Side-chain replacements in a nanobody against a CHY-type domain

The target was a CHY-type domain-containing protein, or possibly one domain of it. Its site combined two helical stretches with neighbouring loops, presenting aromatic and aliphatic side chains alongside aspartates and exposed backbone.

Target sequence: MNEIYGETVDNESRCVHWHSPLDVIALKFRCCQRFYACYSCHELTGHTPQRYRLPSQEKVVMCGVCRTPMTFDQYAQLSCPNCSALFNPGCKIHYDMYFQMPN

Starting nanobody, 124 residues: QVQLQESGGGLVQAGGSLRLSCAASEHLSNDYFMGWFRQAPGKEREFVAAIWTIIDYTYYADSVKGRFTISRDNAKRTQYLQMSSLKPEDTAVYYCAAAAPVSEDDPDQIELYWGQGTQVTVSS

The two are predicted to dock like this:
């Protein structure tokens, strides 16, 4: 049910761009309401992404291990609230391109 | 490659304060995450506090909100956890963590790196 789009290399959201052991999250994009394995995977669509504001109650991150969506605040603790999988905080998100801080 | 060195732990009475430091052995040019976790005997490691540095956004576990403050000094490659109003249940080994490249040859492979831990003991 919770699909992950992009150039994935396994069933846990690792992709051709980011595939270290803890690169297991996916990102939601507002333009299409789909989860992509990373920011770069979504760029291949040619869509124009819109930034999410923080803080937000929207579930913009998904655990690739158990497919549970979560808010950024939940992700920021670097483990899945459902299955306890550890997350890599790396460049998968491209934070400064994906988020806009409150003014 | 990166090594993290904690300091500042020790024994303190309930209600007291401690400041933990975490120094990095090299500059983390793409600092995405710097934070603190803790582990008490017989329990799983739990999140305490973190800075998401690129977006300058901080998070605290509910159990420490209002009592702990995380900060950083980029020039010294050091982050700090100021702990106040300490309680016996804060007793744990405290670990700092930072995101860094696995190697200079593969800067796109980011992993969490951990310090050795520093013991904090809060007596009543």
């Amino acid at each position: 049910m919770n699909e992950i789009y992009g150039e994935t290399v396994d069933n846990e959201s690792r992709c051709v761009h980011w595939h270290s052991p803890l690169d297991v999250i996916a990102l939601k994009f507002r333009c299409c309401q789909r989860f992509y394995a990373c920011y770069s995977c979504h760029e291949l669509t040619g869509h124009t992404p819109q930034r999410y504001r923080l803080p937000s109650q929207e579930k913009v991150v998904m655990c690739g291990v158990c497919r549970t969506p979560m808010t950024f605040d939940q992700y920021a603790q670097l483990s899945c609230p459902n299955c306890s999988a550890l997350f890599n905080p790396g460049c998968k998100i491209h934070y400064d391109m994906y988020f806009q801080m409150p003014n | 490659q990166v090594q993290l060195q904690e300091s500042g732990g020790g024994l303190v009475q309930a209600g007291g304060s401690l400041r933990l430091s975490c120094a990095a052995s090299e500059h983390l040019s793409n600092d995405y995450f710097m934070g603190w976790f803790r582990q008490a005997p017989g329990k799983e490691r739990e999140f305490v506090a973190a800075i998401w540095t690129i977006i300058d956004y901080t998070y605290y576990a509910d159990s420490v909100k209002g009592r702990f403050t995380i900060s950083r000094d980029n020039a010294k490659r050091t982050q700090y956890l100021q702990m106040s109003s300490l309680k016996p249940e804060d007793t744990a080994v405290y670990y700092c963590a930072a995101a860094a490249p696995v190697s200079e040859d593969d800067p796109d492979q980011i992993e969490l790196y951990w310090g050795q831990g520093t013991q904090v003991t809060v007596s009543s």

All structures and outcomes here came from computation, and none was measured. Numbering runs sequentially along each chain, without an antibody scheme. Residues belong to the nanobody unless marked as the target's. Each variant was compared with the reference, the best design up to that point.

The first variant had lysine in place of Ile55 in CDR2, and proline in place of Ile110 and phenylalanine in place of Leu112 in CDR3. Ile55 had touched target Phe72 and Tyr95, and Leu112 target Leu78 and Pro89. Ile110 had met target Gly90 and made a backbone hydrogen bond to target Asn88. Predicted binding was weaker, and no reliable complex emerged. Charge on an aromatic surface, a constrained backbone or added bulk could each have contributed.

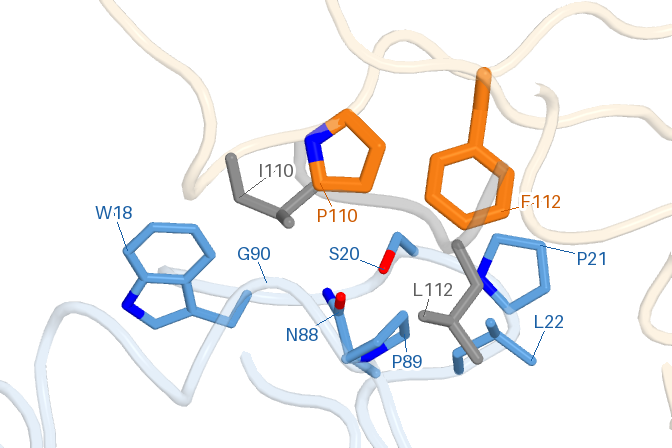
Proline in place of Ile110 and phenylalanine in place of Leu112, with old side chains gray, new ones orange, and target residues including Asn88, Pro89 and Gly90 blue. Dashes in these pictures mark polar contacts in a single prediction; only those that persist from model to model count as bonds in the text.

Next came valine in place of Tyr32 in CDR1, phenylalanine in place of Trp52 in CDR2, and aspartate in place of Ile110. Tyr32 had touched target Cys91 and Tyr95. Trp52 had lain among target Phe72, Tyr75, Ala76, Leu78, Pro89 and Tyr95, hydrogen bonding to that alanine's backbone. Predicted binding was stronger, and this variant became the reference. Val32 met target Gly90 and Cys91, while Phe52 kept target Phe72, Tyr75, Ala76 and Tyr95. Asp110 retained the isoleucine's contacts, reached target Trp18 and hydrogen bonded to the backbone of target Cys91. Tyr57 took over Tyr59's hydrogen bond to target Asp73. The aspartate's new bond and the smaller ring may both have helped.

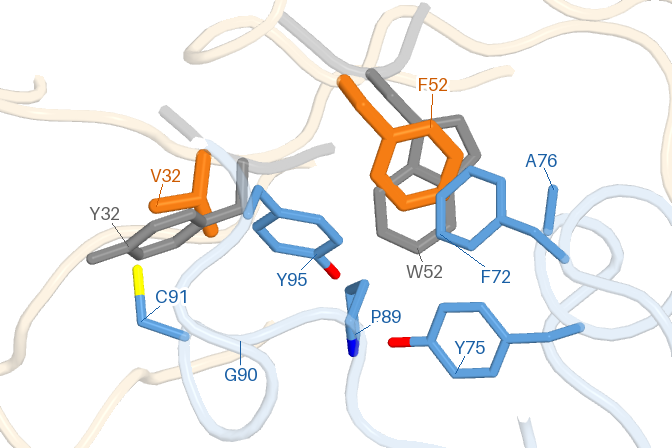
Phenylalanine in place of Trp52 and valine in place of Tyr32, with target Phe72, Tyr75, Cys91 and Tyr95.

Proline in place of Ile54 altered a CDR2 residue resting against target Asp96. This variant was expected to be a far weaker binder and could not be placed with confidence. Proline restricts the backbone and may have distorted the loop.

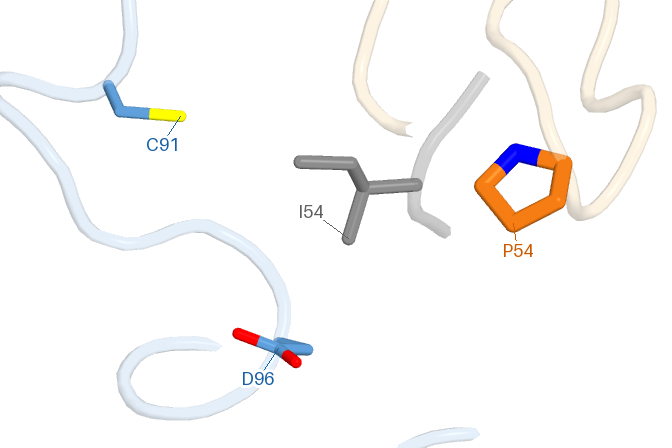
Proline in place of Ile54, overlaid on the reference pose, with target Cys91 and Asp96.

Tyrosine in place of Phe52 was paired with valine in place of Leu112. Phe52 had sat among the target's aromatic rings, and Leu112 against target Pro89. Predicted binding was much weaker, with no dependable pose. A buried hydroxyl or a shortened aliphatic side chain could have been responsible.

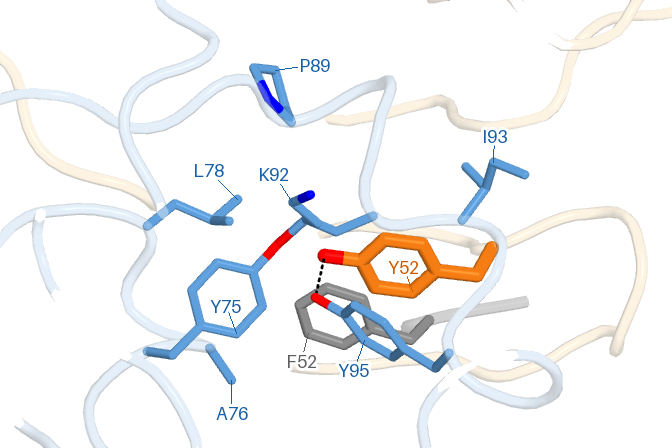
Tyrosine in place of Phe52, with target Tyr75, Ala76, Pro89 and Tyr95.

Another variant carried threonine in place of Val32, glutamine in place of Ile55 and aspartate in place of Tyr57. Val32 had touched target Gly90 and Cys91, and Ile55 target Tyr95, Asp96 and Met101. Tyr57 had met target Leu54 and Phe72 while bonding to target Asp73. Computed binding was far weaker and the geometry uncertain. All three replacements reduced nonpolar surface, and target Asp73 may have repelled the new aspartate.

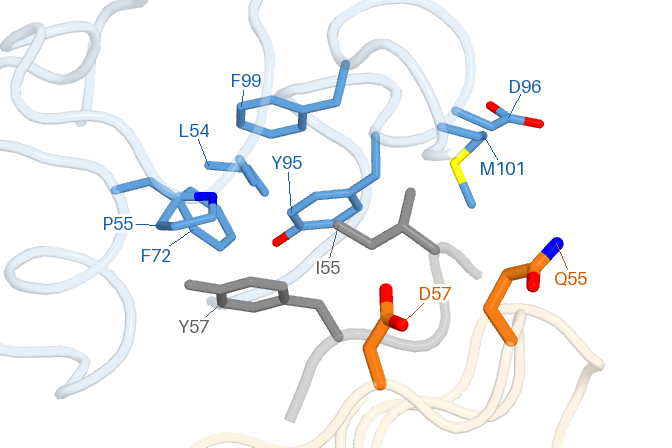
Aspartate in place of Tyr57 and glutamine in place of Ile55, overlaid on the reference pose, with target Leu54, Phe72, Tyr95 and Met101.

Tyrosine in place of Phe33 came with lysine in place of Ile55 and methionine in place of Tyr59. Phe33, in CDR1, had contacted target Leu78 and Pro89, Ile55 the patch around target Tyr95, and Tyr59 target Asp73, Ala76 and Gln77. The prediction was for much weaker binding, without a trustworthy structure. Lysine at position 55 had now appeared in two setbacks, though never alone.

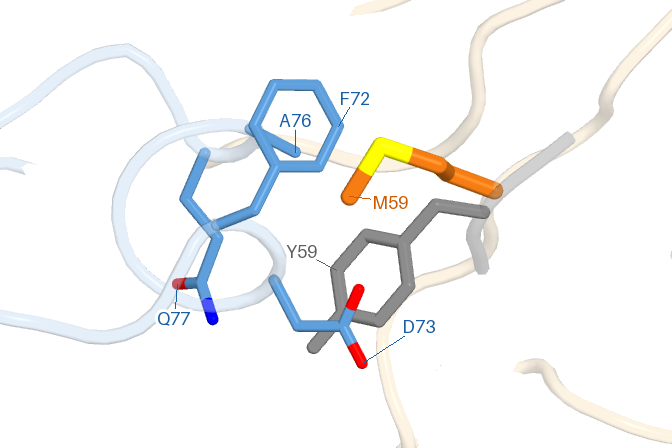
Methionine in place of Tyr59, overlaid on the reference pose, with target Asp73, Ala76 and Gln77.

Tryptophan in place of Phe52 restored the starting residue where phenylalanine touched target Phe72, Tyr75, Ala76 and Tyr95. Predicted binding was weaker, and the new contacts were unresolved. This lone reversal suggested that the smaller ring fitted better in this background, despite lacking tryptophan's hydrogen bond donor.

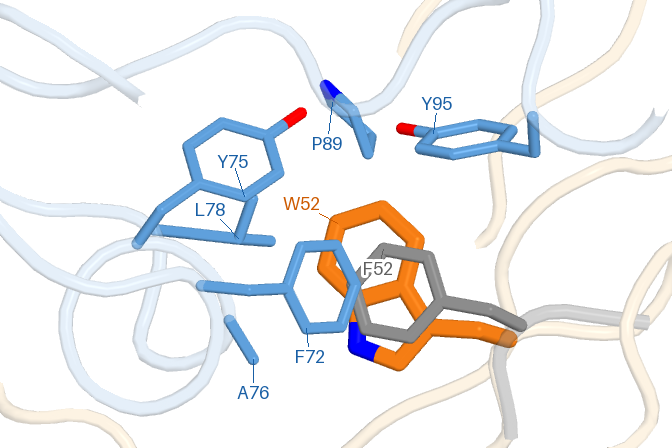
Tryptophan in place of Phe52, with target Phe72, Tyr75, Ala76 and Tyr95.

Tyrosine in place of Asp110 changed the residue that touched target Trp18 and Gly90 and bonded to target Asn88 and Cys91. Modelled binding was far weaker, with no convincing pose. The bulky ring probably could not reproduce the small carboxylate's approach to the target backbone.

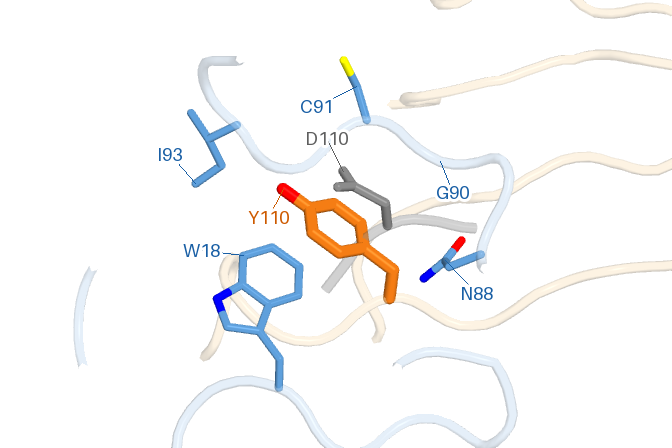
Tyrosine in place of Asp110, with target Trp18, Asn88, Gly90 and Cys91.

Leucine in place of Ile54 accompanied alanine in place of Gln109. Ile54 had touched target Asp96, and Gln109, in CDR3, had hydrogen bonded to the backbone of target His17. Predicted binding was essentially unchanged, so the reference stayed. Leu54 grazed target Tyr95 and Asp96, and Ala109 grazed target Trp18. Neither original contact appeared essential.

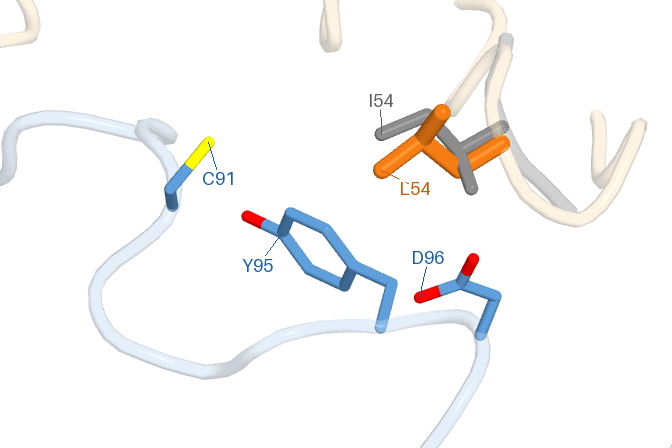
Leucine in place of Ile54, with target Cys91, Tyr95 and Asp96.

Leucine in place of Ser29 was then combined with glutamate in place of Gln109. Ser29, in CDR1, had no lasting target contact, whereas Gln109 had its bond to target His17. The variant was expected to be a stronger binder and became the reference. Leu29 found no steady partner, and Glu109 only brushed target Ser20. Val32 lost its contact with target Cys91, and Asp110 its contact with target Trp18. These contacts did not explain the gain.

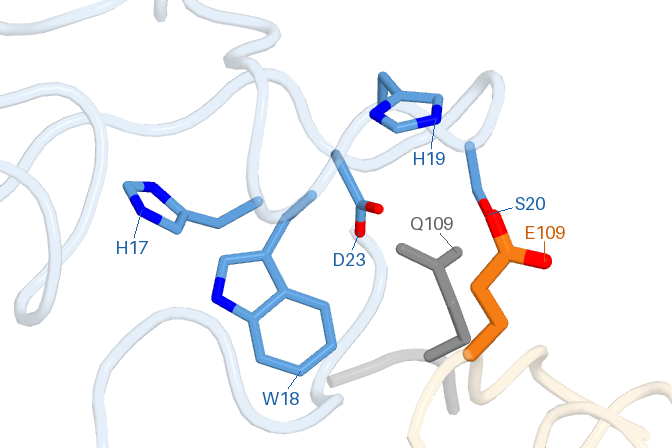
Glutamate in place of Gln109, with target His17, Trp18 and Ser20.

The next variant had glutamate in place of Phe33 and leucine in place of Ala99. Phe33 had covered target Leu78 and Pro89, and Ala99, in CDR3, had just reached that proline. Predicted binding was much weaker, and the complex was poorly defined. Charge against a nonpolar patch, or crowding by leucine, were plausible causes.

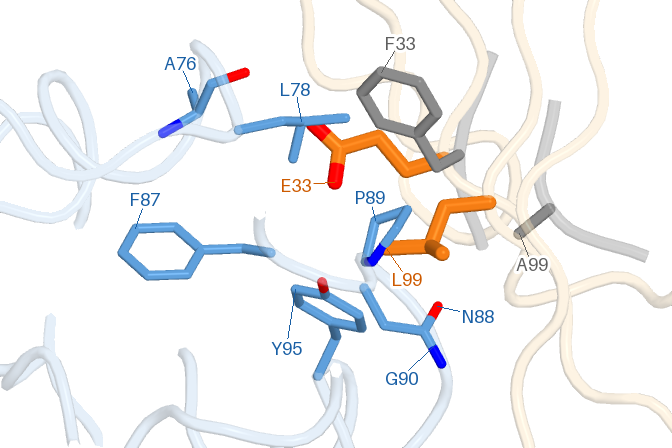
Glutamate in place of Phe33 and leucine in place of Ala99, overlaid on the reference pose, with target Leu78, Asn88 and Pro89.

Arginine in place of Tyr57 exchanged the residue that lay against target Leu54 and Phe72 and bonded to target Asp73. A far weaker binder was predicted, with no reliable placement. Although arginine can pair with aspartate, it probably could not replace the ring's packing.

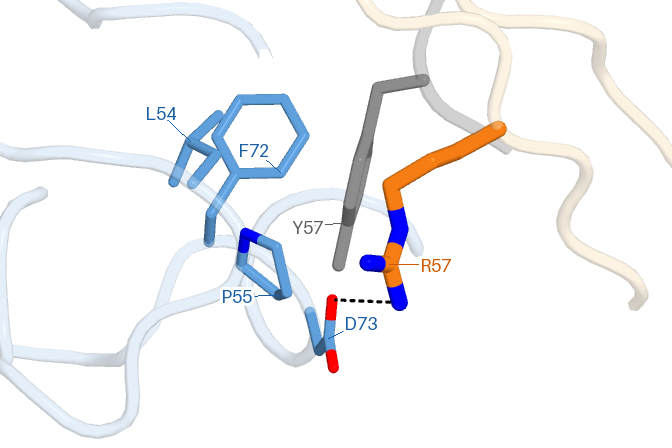
Arginine in place of Tyr57, with target Leu54, Pro55, Phe72 and Asp73.

Leucine in place of Phe52 and alanine in place of Tyr59 changed two residues contacting the target helix from Phe72 to Gln77. Computed binding was much weaker, and the pose was doubtful. Removing both rings likely left that helix poorly covered.

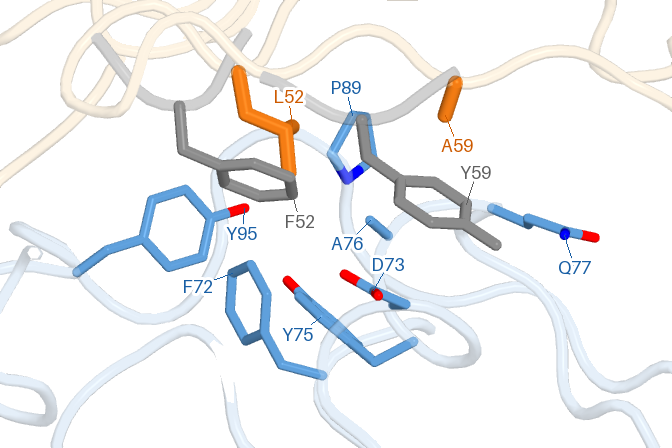
Leucine in place of Phe52 and alanine in place of Tyr59, with target Phe72, Asp73, Ala76 and Gln77.

Isoleucine in place of Val32, glutamate in place of Phe33 and aspartate in place of Ile54 came together. Val32 had touched target Tyr95, Phe33 target Leu78 and Pro89, and Ile54 target Asp96. Predicted binding was far weaker, leaving no dependable contacts to inspect. Either carboxylate may have been unwelcome, one facing nonpolar groups and the other a like charge.

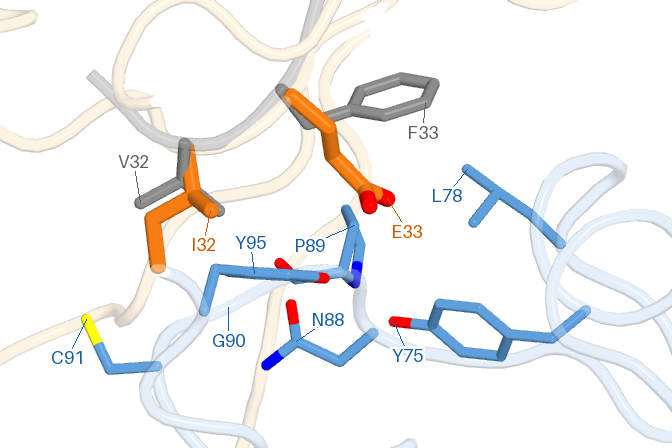
Glutamate in place of Phe33 and isoleucine in place of Val32, overlaid on the reference pose, with target Leu78, Pro89 and Tyr95.

Tryptophan in place of Phe52 was tried with valine in place of Asp110. The old residues had contacted the target's aromatic cluster and target Gly90, respectively. This variant was expected to bind much more weakly, and its orientation was uncertain. The drop exceeded that for tryptophan alone in the earlier reference, suggesting an added cost from losing aspartate.

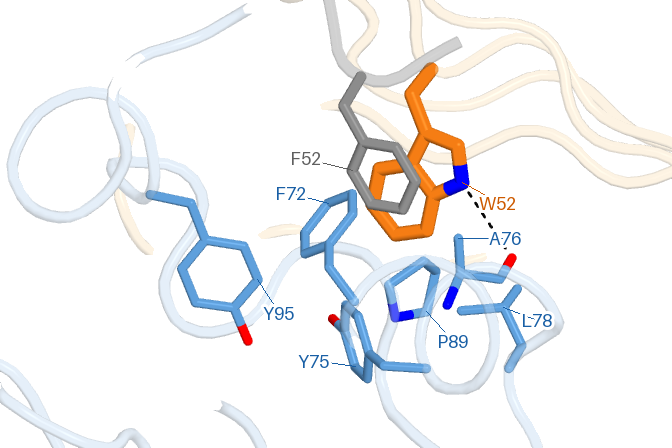
Tryptophan in place of Phe52, with target Phe72, Tyr75, Leu78 and Tyr95.

Another variant had asparagine in place of Val32, tyrosine in place of Ala99 and glutamine in place of Glu109. Val32 had rested on target Tyr95, while Ala99 and Glu109 had skimmed target Pro89 and Ser20, respectively. Predicted binding was far weaker. Tyr99 pressed against target Asn88, Pro89 and Gly90, but Asn32 only grazed target Cys91, Gln109 only grazed target His19 and Ser20, and Phe52 lost target Tyr75. The large tyrosine may have gained its contacts by displacing its neighbours, though its effect was not isolated.

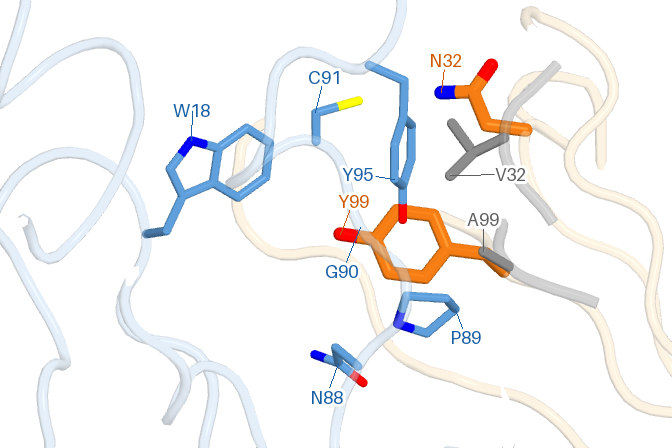
Tyrosine in place of Ala99 and asparagine in place of Val32, with target Asn88, Pro89, Gly90 and Cys91.

Isoleucine in place of Leu112 altered a side chain in light contact with target Pro89. Modelled binding was much weaker, with no credible pose. So slight a contact did not explain the loss, but branching nearer the backbone might have disturbed CDR3.

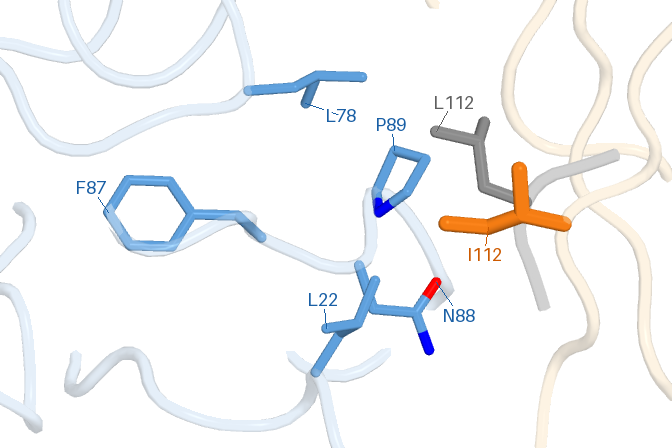
Isoleucine in place of Leu112, with target Leu78, Phe87 and Pro89.

Methionine in place of Val32 was paired with asparagine in place of Asp56. Val32 had contacted target Tyr95, and Asp56, in CDR2, had brushed target Pro102. Predicted binding remained about level, and neither replacement was kept. Met32 reached target Gly90, Cys91 and Tyr95, while Asn56 had no steady partner. Wider contact at position 32 apparently brought no net benefit.

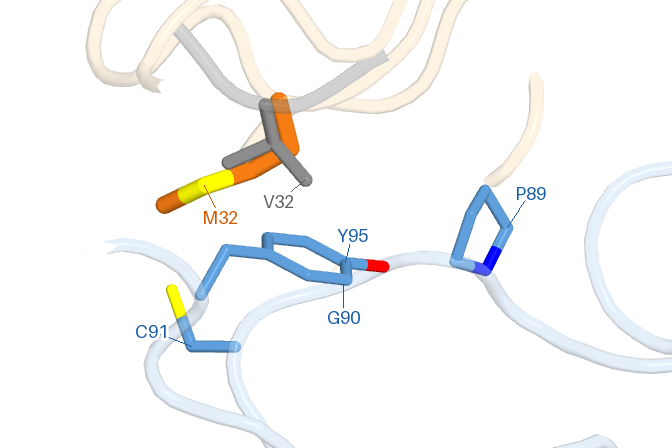
Methionine in place of Val32, with target Gly90, Cys91 and Tyr95.

Tyrosine in place of Phe33, now alone, added a hydroxyl to the ring lying on target Leu78 and Pro89. Predicted binding was stronger, and the replacement was kept. Tyr33 preserved both contacts and hydrogen bonded to the backbone of target Ala76. Framework Phe37 gained contact with target Gln77, while Tyr59 lost target Ala76. The gain probably came from adding a bond without sacrificing the ring's packing. The earlier setback involving Tyr33 therefore pointed to its companions, Lys55 and Met59.

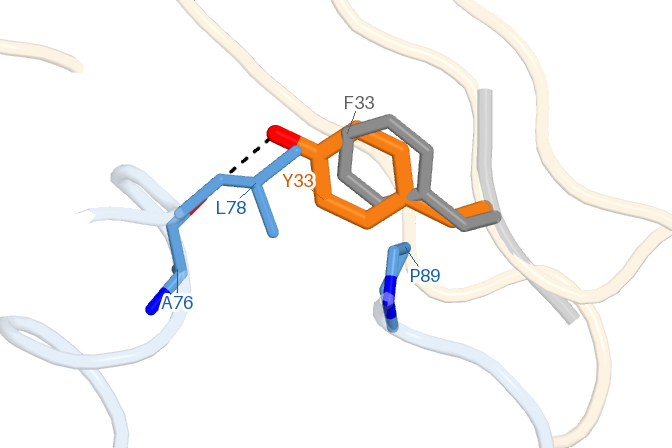
Tyrosine in place of Phe33, with target Ala76, Leu78 and Pro89.

This variant was the best overall, with a confidently modelled interface and far stronger predicted binding than the start. It carried Leu29, Val32, Tyr33, Phe52, Glu109 and Asp110.

Final sequence: QVQLQESGGGLVQAGGSLRLSCAASEHLLNDVYMGWFRQAPGKEREFVAAIFTIIDYTYYADSVKGRFTISRDNAKRTQYLQMSSLKPEDTAVYYCAAAAPVSEDDPDEDELYWGQGTQVTVSS

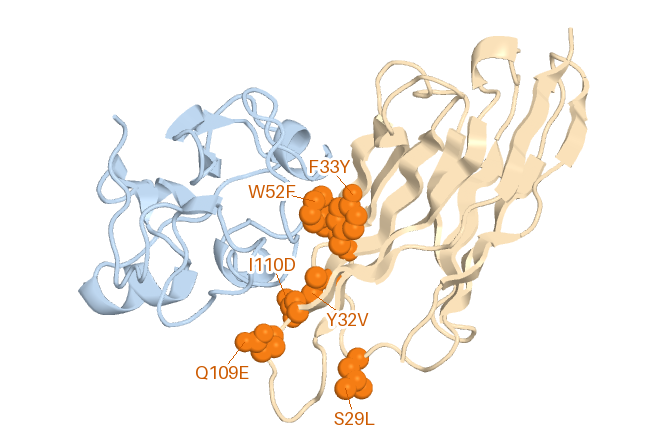
The final complex, with the target pale blue, the nanobody pale orange and side chains differing from the start as orange spheres.

The predictions favored an aromatic centre: Phe52 among the target's rings, Tyr33 on target Leu78 and Pro89 with a bond to target Ala76, and Tyr57 on target Phe72 with a bond to target Asp73. Tyr59 and framework Phe37 and Phe47 extended the cover to target Gln77. Around this centre, the favored design had nonpolar Ile55 against target Tyr95, Phe99 and Met101, small Ala99 and Leu112 beside target Pro89, and Asp110 bonding to the target loop from Asn88 to Cys91. Positions 32 and 109 seemed more tolerant. The predictions disfavored tryptophan at nanobody position 52, proline at 54, arginine at 57, tyrosine at 110 and isoleucine at 112. Less certainly, because these came only in combinations, they also disfavored charge at 33 or 55 and bulk at 99.